The target is the SRPBCC domain-containing protein from Galactobacter valiniphilus.

Target sequence: MVSTATCPDQITLSVTLSSTPERVWHALTTGRARWWSNMRFEPHAGAVLHETWVDHAGVTHESSGTVTLADPDRRLGFDWIDDGWEAPLTVEFVLTPATHGTQLFLVESGFSALADGARLHGEHRDGWMEHLGRLERAAAAAA

Starting nanobody binder, numbered sequentially rather than by an antibody scheme: DVQLVESGGGLVQPGGSLRLSCAASESIAGFNFMAWYRQGPGEQRELVAVISSIGYTYYADSVKGRFTISRDNAKNMVYLLMSNLRPEDTAVYYCNRVDEDPWGQGTQVTVSS

Structure prediction before any mutation:
């Protein structure tokens, strides 16, 4: 068993999705408005990324970034930075066919460069679990 | 493109063990994921195991508890330790950055009595 050393720098997750890589890709990109409507970017390297979100106090924030990799049906990568972060975080989705759909791997990195990185790490892990559930439902519905 | 060369396959009896190696032509330290896949006779290639750059691992249900993936970034190597091998583990095994062209030639593992 690999002991998970405490490493606040990365989140790594994997999930099995019932939809094909093609449908998952569509949901991550051109179909994203169905489940992640406040995130906007075109799926090509160099595209500008914007997200608007509202915190617990009702304050509106904007995140910005750049798509770093867009390999259809296989890989999507971007960086993003929110107001209040000292440095950007990087995200990569990797899709591969599985027996009953798609195995999706997600990594987000860079939390160790943030003053509030440990808290953000926990919040983002919970957020990704919720987003991945929405992604699966969106990919299945598009069928 | 990075070249990935698989080795360490062979013929083994059921219950035996093998260690596969994957040598990369370039640094793998920056690769978020490295993986082993396998393809049996007449079958589609299937994911066996994945390891992240920080040691997170994933295993297909069919191999969980019997196989161990590891990586040595200093040597640009990825390994698959296979234990308690079964005839259904017979396949060509491939190392990859998770479903990324091109694929190597693989290394044959044959489990038979």

All structures and changes in binding here are computed predictions, not measurements.

## Design 1

Binder Phe33, in CDR1, rests against target Thr12, Val94, Phe105 and Val107. Does p.Phe33Arg hurt binding?

Prediction: Yes, it hurts modelled binding greatly, and the binder cannot be placed reliably. This largely nonpolar patch of strands probably offers little compensation for burying a charge. The starting design remains the running best.

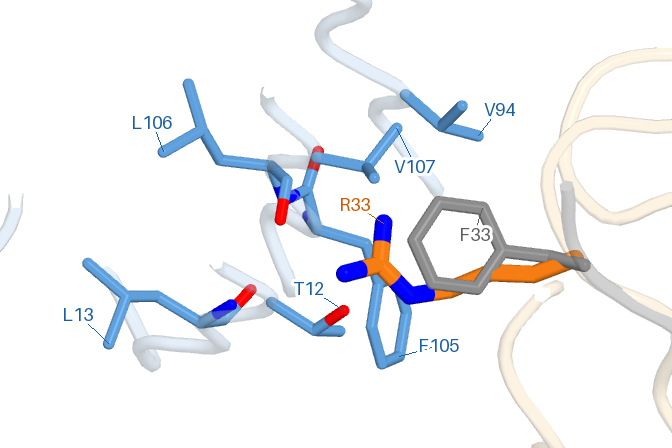
p.Phe33Arg overlaid on the earlier pose near target Val94 and Phe105, with the old side chain gray, the new one orange and target residues blue. Only one of the repeated predictions is pictured each time, with dashes for its possible hydrogen bonds; only those that persist from model to model count as bonds in the text.

## Design 2

Binder Asp99, in CDR3, touches target Thr96. Is binding impaired by p.Asp99Gln?

Prediction: Not at all; predicted binding is enhanced. Gln99 makes a backbone hydrogen bond to target Arg74 and lies against Arg74, Thr96 and Pro97. The longer, neutral side chain probably covers more of this surface. This becomes the running best.

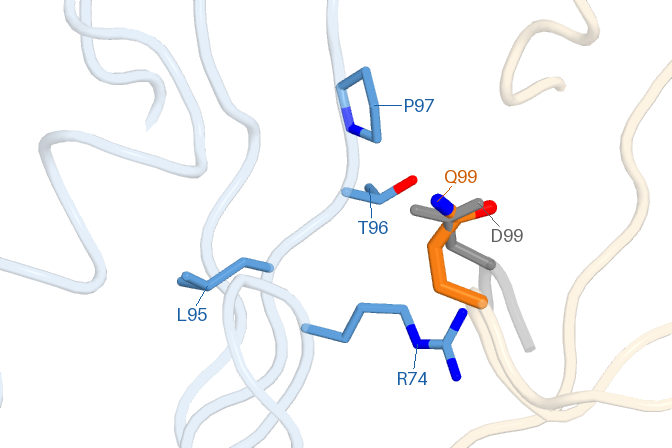
p.Asp99Gln with target Arg74, Thr96 and Pro97.

## Design 3

In the binder's CDR2, Tyr56 contacts target Thr12 and Ser14, while Tyr58 lies against target Gln103 and Phe105, hydrogen-bonding to the former. Binder Arg97 makes a backbone hydrogen bond to target Arg75. Is binding lower or higher after p.Tyr56Phe, p.Tyr58Ile and p.Arg97Tyr?

Prediction: Much lower, with no dependable model of the complex. Losing the flat ring at binder position 58 may matter, but the three effects cannot be separated. The mutations are dropped.

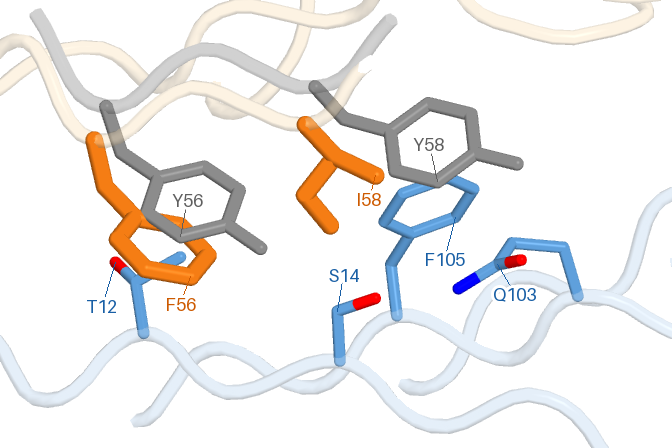
p.Tyr56Phe and p.Tyr58Ile with target Thr12, Ser14, Gln103 and Phe105.

## Design 4

Binder Ile54 touches target Gln10, binder Gln99 meets target Arg74, Thr96 and Pro97, and binder Asp101 forms a salt bridge with target Arg74. Is combining p.Ile54Val, p.Gln99His and p.Asp101Glu a gain or a loss for binding?

Prediction: Seemingly a loss. Val54 still touches target Gln10 and His99 adds a hydrogen bond to the backbone of target Leu95, but Glu101 finds no lasting partner. Binder Tyr37 and Tyr58 lose their hydrogen bonds, binder Leu47 leaves target Phe105, and binder Arg97 nears the likewise positive target Arg75. The interface appears to shift, though no single mutation can be blamed. Design 2 stays the running best.

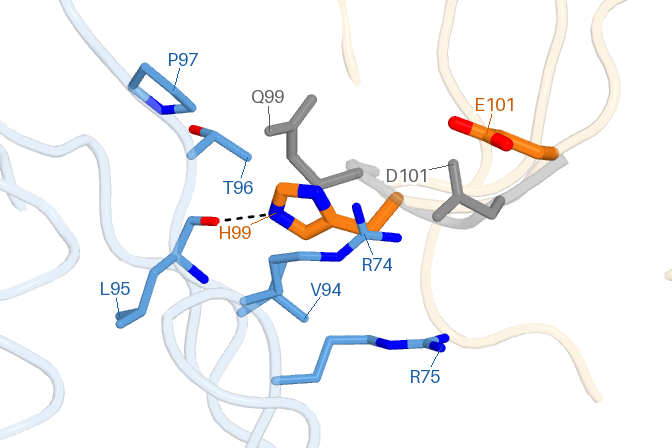
p.Gln99His and p.Asp101Glu with target Arg74, Arg75 and Leu95.

## Design 5

Binder Ser52 grazes target Thr12, binder Tyr56 covers target Thr12 and Ser14, and binder Glu100 forms a salt bridge with target Arg75. Claim: the variant with p.Ser52Thr, p.Tyr56His and p.Glu100Leu binds better than the running best. Agree or disagree?

Prediction: Disagree; it is expected to bind far worse and is discarded. Its placement is uncertain. Leucine cannot keep the salt bridge, which may contribute alongside the CDR2 mutations.

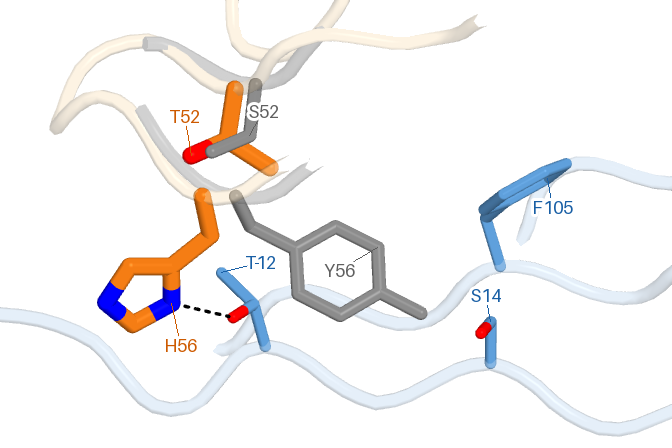
p.Tyr56His and p.Ser52Thr with target Thr12, Ser14 and Phe105.

## Design 6

Binder Ile54 meets target Gln10, binder Tyr56 meets target Thr12 and Ser14, and binder Tyr58 meets target Gln103 and Phe105. Do p.Ile54Glu, p.Tyr56Phe and p.Tyr58Phe together hurt binding?

Prediction: No, they help. Phe56 now also reaches target Phe105, and Phe58 keeps its packing without the hydrogen bond to target Gln103. Glu54 still touches target Gln10, although it sits near the negative Asp9. Better nonpolar packing around target Phe105 may outweigh that repulsion, but no mutation is tested alone. All three join the running best.

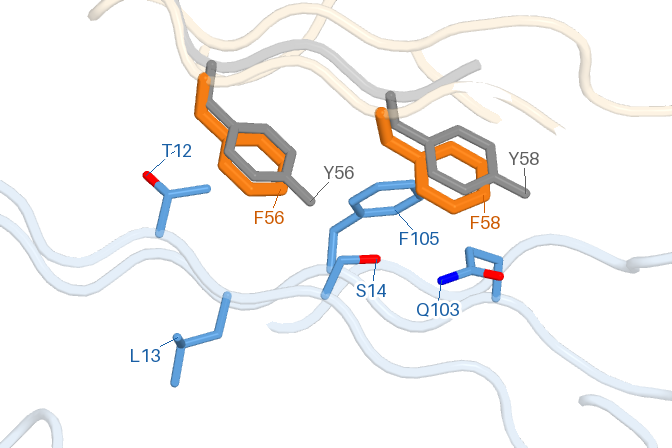
p.Tyr56Phe and p.Tyr58Phe with target Thr12, Ser14, Gln103 and Phe105.

## Design 7

Binder Phe58 lies against target Gln103 and Phe105. Is binding impaired by p.Phe58Thr?

Prediction: Yes, computed binding is severely impaired. Thr58 keeps only the contact with target Phe105, and binder Phe56 loses its own contact with that ring. The large aromatic side chain probably both covers the target and supports its neighbour. Phe58 stays.

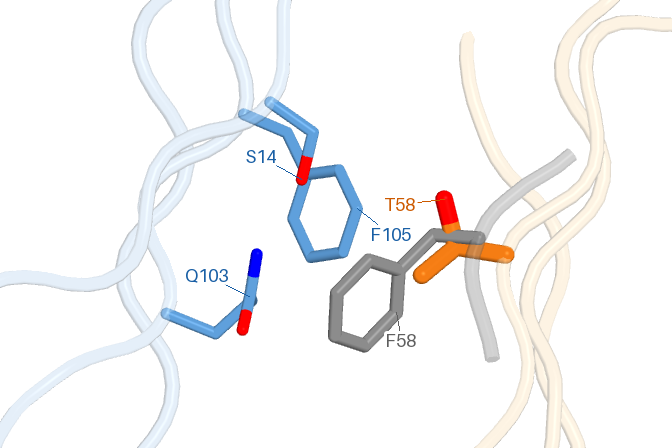
p.Phe58Thr with target Ser14, Gln103 and Phe105.

## Design 8

Binder Phe33 occupies the target's nonpolar patch, binder Ser53 hydrogen-bonds to target Gln10, and binder Glu100 pairs with target Arg75. Is binding lower or higher after p.Phe33His, p.Ser53Gln and p.Glu100Asp?

Prediction: Far lower, and the new contacts are unresolved. Histidine may be too polar for the patch, and aspartate too short for the salt bridge, though neither effect is isolated. None is kept.

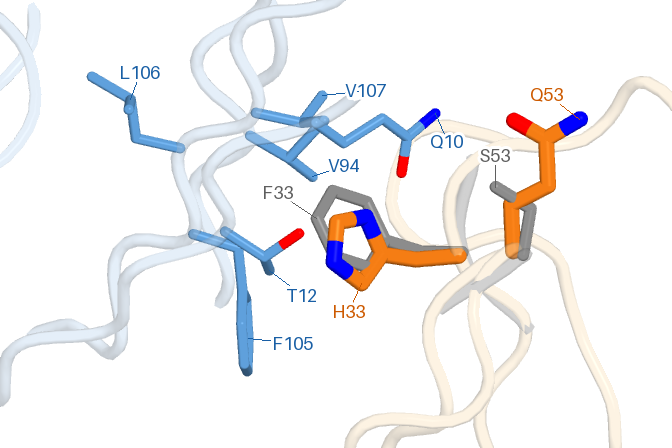
p.Phe33His and p.Ser53Gln overlaid on the earlier pose near target Gln10, Val94 and Phe105.

## Design 9

Binder Asn32, in CDR1, hydrogen-bonds to target Glu92 and touches Val107. In your view, is p.Asn32Lys a gain or a loss for binding?

Prediction: Seemingly a loss. Despite its opposite charge, Lys32 forms no salt bridge with target Glu92 and only brushes that residue, Val107 and Ser109. A short amide probably fits here better than a long, flexible cation. Asn32 stays.

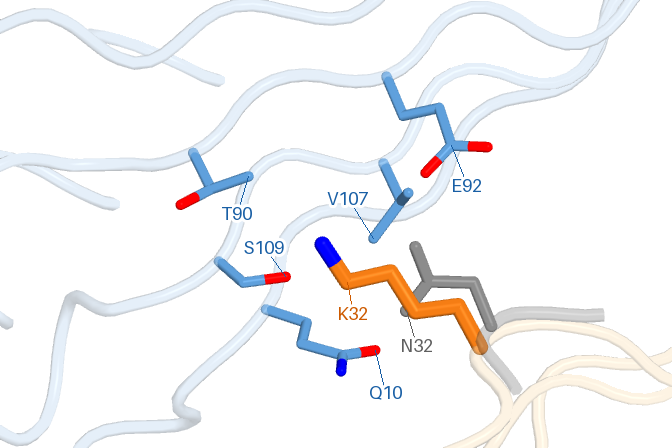
p.Asn32Lys with target Glu92, Val107 and Ser109.

## Design 10

Binder Phe33 and Phe58 both contact target Phe105, while binder Glu54 touches target Gln10 near Asp9. Claim: the variant with p.Phe33Ala, p.Glu54Arg and p.Phe58Gly binds better than the running best. Agree or disagree?

Prediction: Disagree; modelled binding is far worse, with no trustworthy arrangement. Removing two rings likely costs more than arginine could recover near target Asp9. The running best is unchanged.

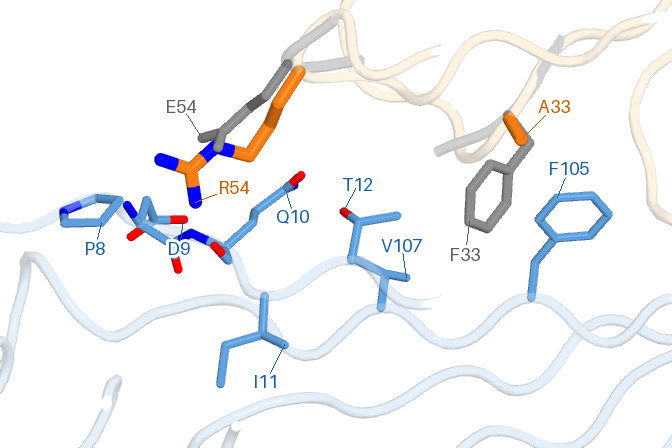
p.Glu54Arg and p.Phe33Ala overlaid on the earlier pose near target Asp9, Gln10 and Phe105.

## Design 11

Binder Val98, in CDR3, sits against target Val94 and Thr96 and makes a backbone hydrogen bond to Arg75. Does p.Val98Asn hurt binding?

Prediction: Yes, it hurts predicted binding badly, leaving the binder's position in doubt. Asparagine is close to valine in size, so its polarity is a plausible problem beside target Val94. Val98 stays.

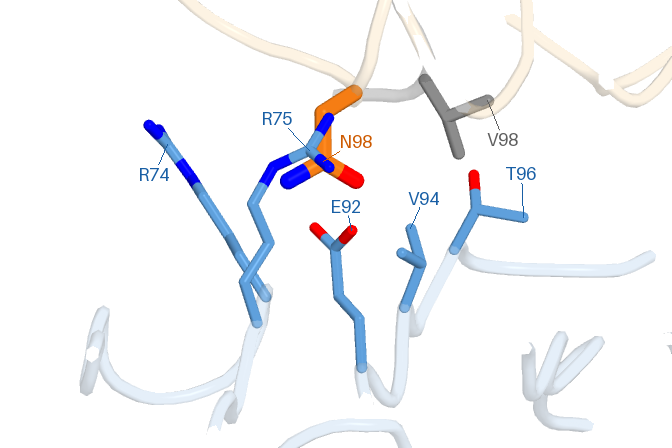
p.Val98Asn overlaid on the earlier pose near target Arg75, Val94 and Thr96.

## Design 12

Binder Val98 again starts against target Val94 and Thr96. Is binding impaired by p.Val98Tyr?

Prediction: Yes, heavily, and no convincing complex emerges. Tyrosine is probably too bulky. Together with Design 11, this suggests a site suited to a side chain that is both compact and nonpolar. The mutation is dropped.

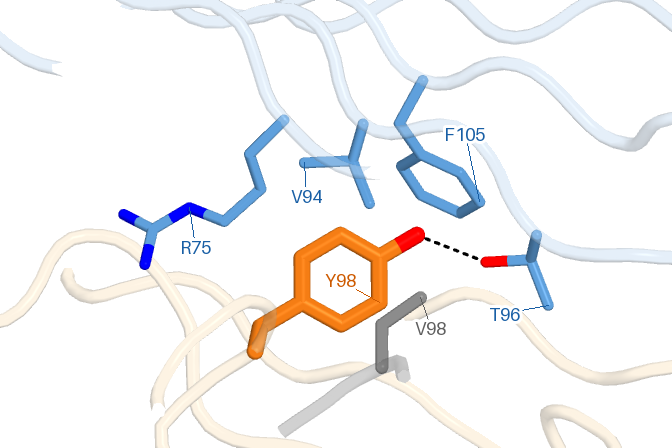
p.Val98Tyr with target Arg75, Val94, Thr96 and Phe105.

## Design 13

Binder Glu54 touches target Gln10, binder Gln99 now rests on just target Thr96 and Pro97, and binder Glu100 pairs with target Arg75. Is binding lower or higher after p.Glu54Val, p.Gln99His and p.Glu100Ala?

Prediction: Much lower. Val54 only skims target Gln10 and Thr12, and Ala100 holds no stable contact. His99 engages target Arg74, Arg75 and the Leu95 backbone, and binder Leu47 reaches target Thr96. However, binder Tyr37, Arg97 and Val98 lose their hydrogen bonds to the target. As in Design 4, His99 accompanies a lost salt bridge, and either could unsettle CDR3. None is kept.

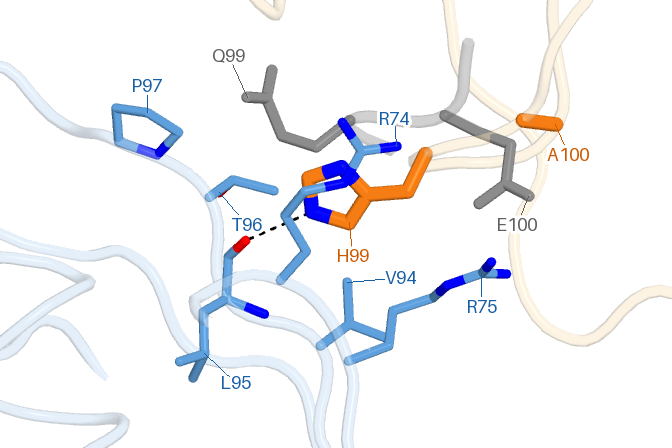
p.Gln99His and p.Glu100Ala with target Arg74, Arg75, Leu95 and Thr96.

## Design 14

Binder Asn32 touches target Val107 and hydrogen-bonds to Glu92. Would you call p.Asn32Asp a gain or a loss for binding?

Prediction: Seemingly a large loss, with no reliable geometry to inspect. Aspartate keeps the shape but replaces a hydrogen-bond donor with a negative charge, which probably repels target Glu92. Asn32 is retained.

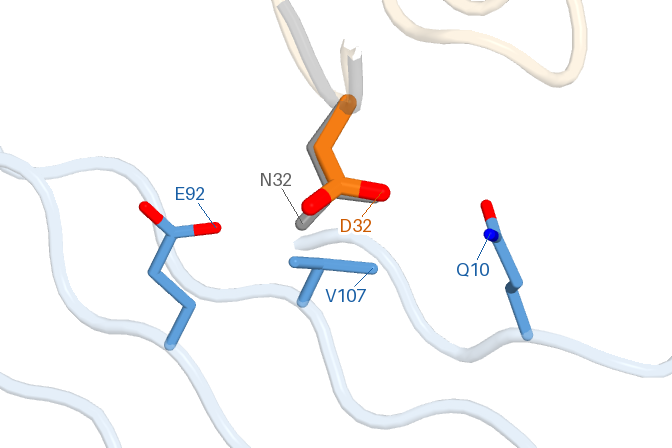
p.Asn32Asp overlaid on the earlier pose near target Gln10, Glu92 and Val107.

## Design 15

Binder Phe33 spans target Thr12, Val94, Phe105 and Val107. Claim: the p.Phe33Val variant binds better than the running best. Agree or disagree?

Prediction: Disagree; expected binding is far worse, and the binder has no clear placement. Nonpolar character alone seems insufficient, as valine probably cannot span the patch that the ring covers. Phe33 stays.

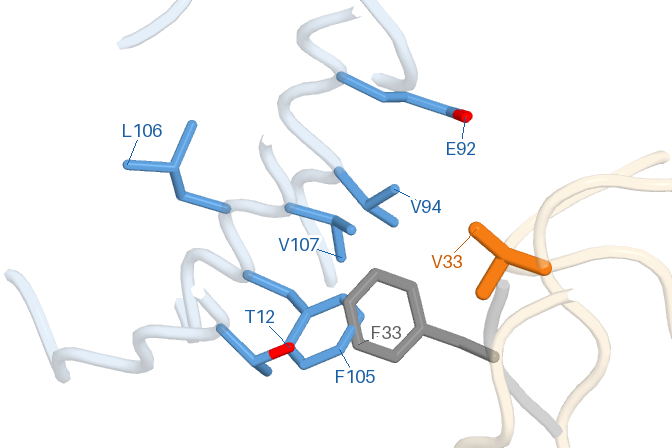
p.Phe33Val with target Thr12, Val94, Phe105 and Val107.

## Design 16

Binder Ser53, in CDR2, hydrogen-bonds to target Gln10. Does p.Ser53Asn hurt binding?

Prediction: No, it helps modelled binding. Asn53 makes only glancing contact with target Gln10, so its own contacts do not explain the gain. The effect may be indirect: binder Glu54 now hydrogen-bonds to the backbone of target Asp9 and Gln10, and binder Asn32 also bonds to Gln10. This becomes the running best.

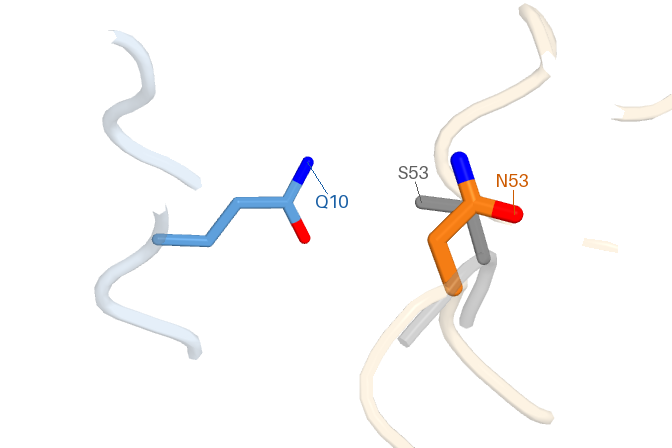
p.Ser53Asn with target Gln10.

## Design 17

Binder Phe56 and Phe58 both lean on target Phe105, and binder Val98 meets target Val94 and Thr96. Is binding impaired by p.Phe56Leu, p.Phe58Ile and p.Val98Arg?

Prediction: Yes, strongly, and the complex is too uncertain to assign contacts. Designs 7, 11 and 12 suggest that losing the ring at binder position 58 or placing a large charged group at 98 could each contribute. The mutations are discarded.

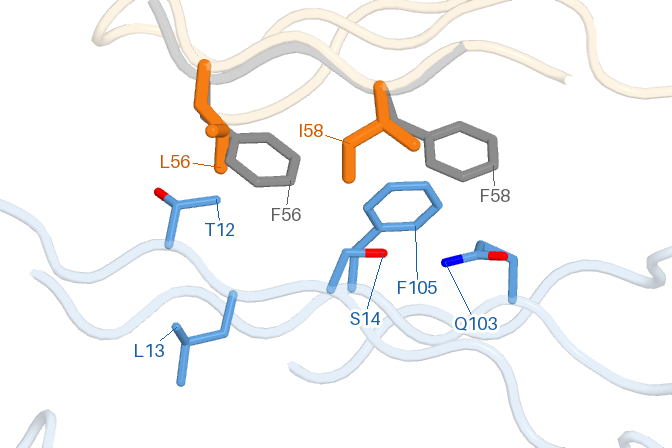
p.Phe56Leu and p.Phe58Ile overlaid on the earlier pose near target Thr12, Gln103 and Phe105.

## Design 18

Binder Ser52 lightly contacts target Thr12, binder Glu54 bonds to the backbone of target Asp9 and Gln10, and binder Phe56 covers target Thr12, Ser14 and Phe105. Is binding lower or higher after p.Ser52His, p.Glu54Thr and p.Phe56Asn?

Prediction: Far lower, without a well-defined complex. Crowding at binder position 52, shorter reach at 54 and loss of the ring at 56 are all possible causes. The running best stands.

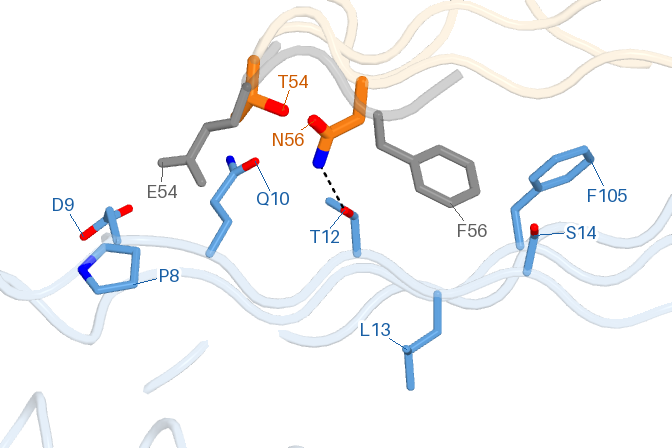
p.Glu54Thr and p.Phe56Asn with target Asp9, Gln10, Thr12 and Phe105.

## What the predictions favor

Design 16 is the overall best and is predicted to bind far better than the start, with a confidently modelled interface. It carries p.Ser53Asn, p.Ile54Glu, p.Tyr56Phe, p.Tyr58Phe and p.Asp99Gln.

Final sequence: DVQLVESGGGLVQPGGSLRLSCAASESIAGFNFMAWYRQGPGEQRELVAVISNEGFTFYADSVKGRFTISRDNAKNMVYLLMSNLRPEDTAVYYCNRVQEDPWGQGTQVTVSS

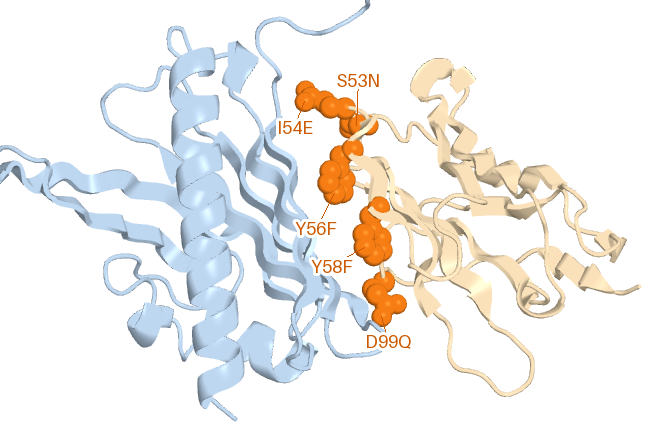
The final complex, with the target pale blue, the binder pale orange and side chains that differ from the start as orange spheres.

The predictions favor an aromatic cluster around target Phe105, with phenylalanine at binder positions 33, 56 and 58, supported by framework Leu47 and Val50. Single mutations support the importance of the rings at 33 and 58, and of the compact, nonpolar binder Val98. The evidence at 56 comes only from combinations.

Around this core, they favor neutral amides in the binder: Asn32 facing target Glu92, Asn53 near target Gln10, and Gln99 against target Thr96 and Pro97. Binder Tyr37 and Glu54 add hydrogen bonds, while the acidic Glu100 and Asp101 pair with target Arg75 and Arg74, respectively. Every design altering either of these two acids has weaker predicted binding, though always alongside other mutations.

In the binder, the predictions argue against shrinking the rings at 33 or 58, placing a charge at 32 or 33, and making position 98 polar or bulky.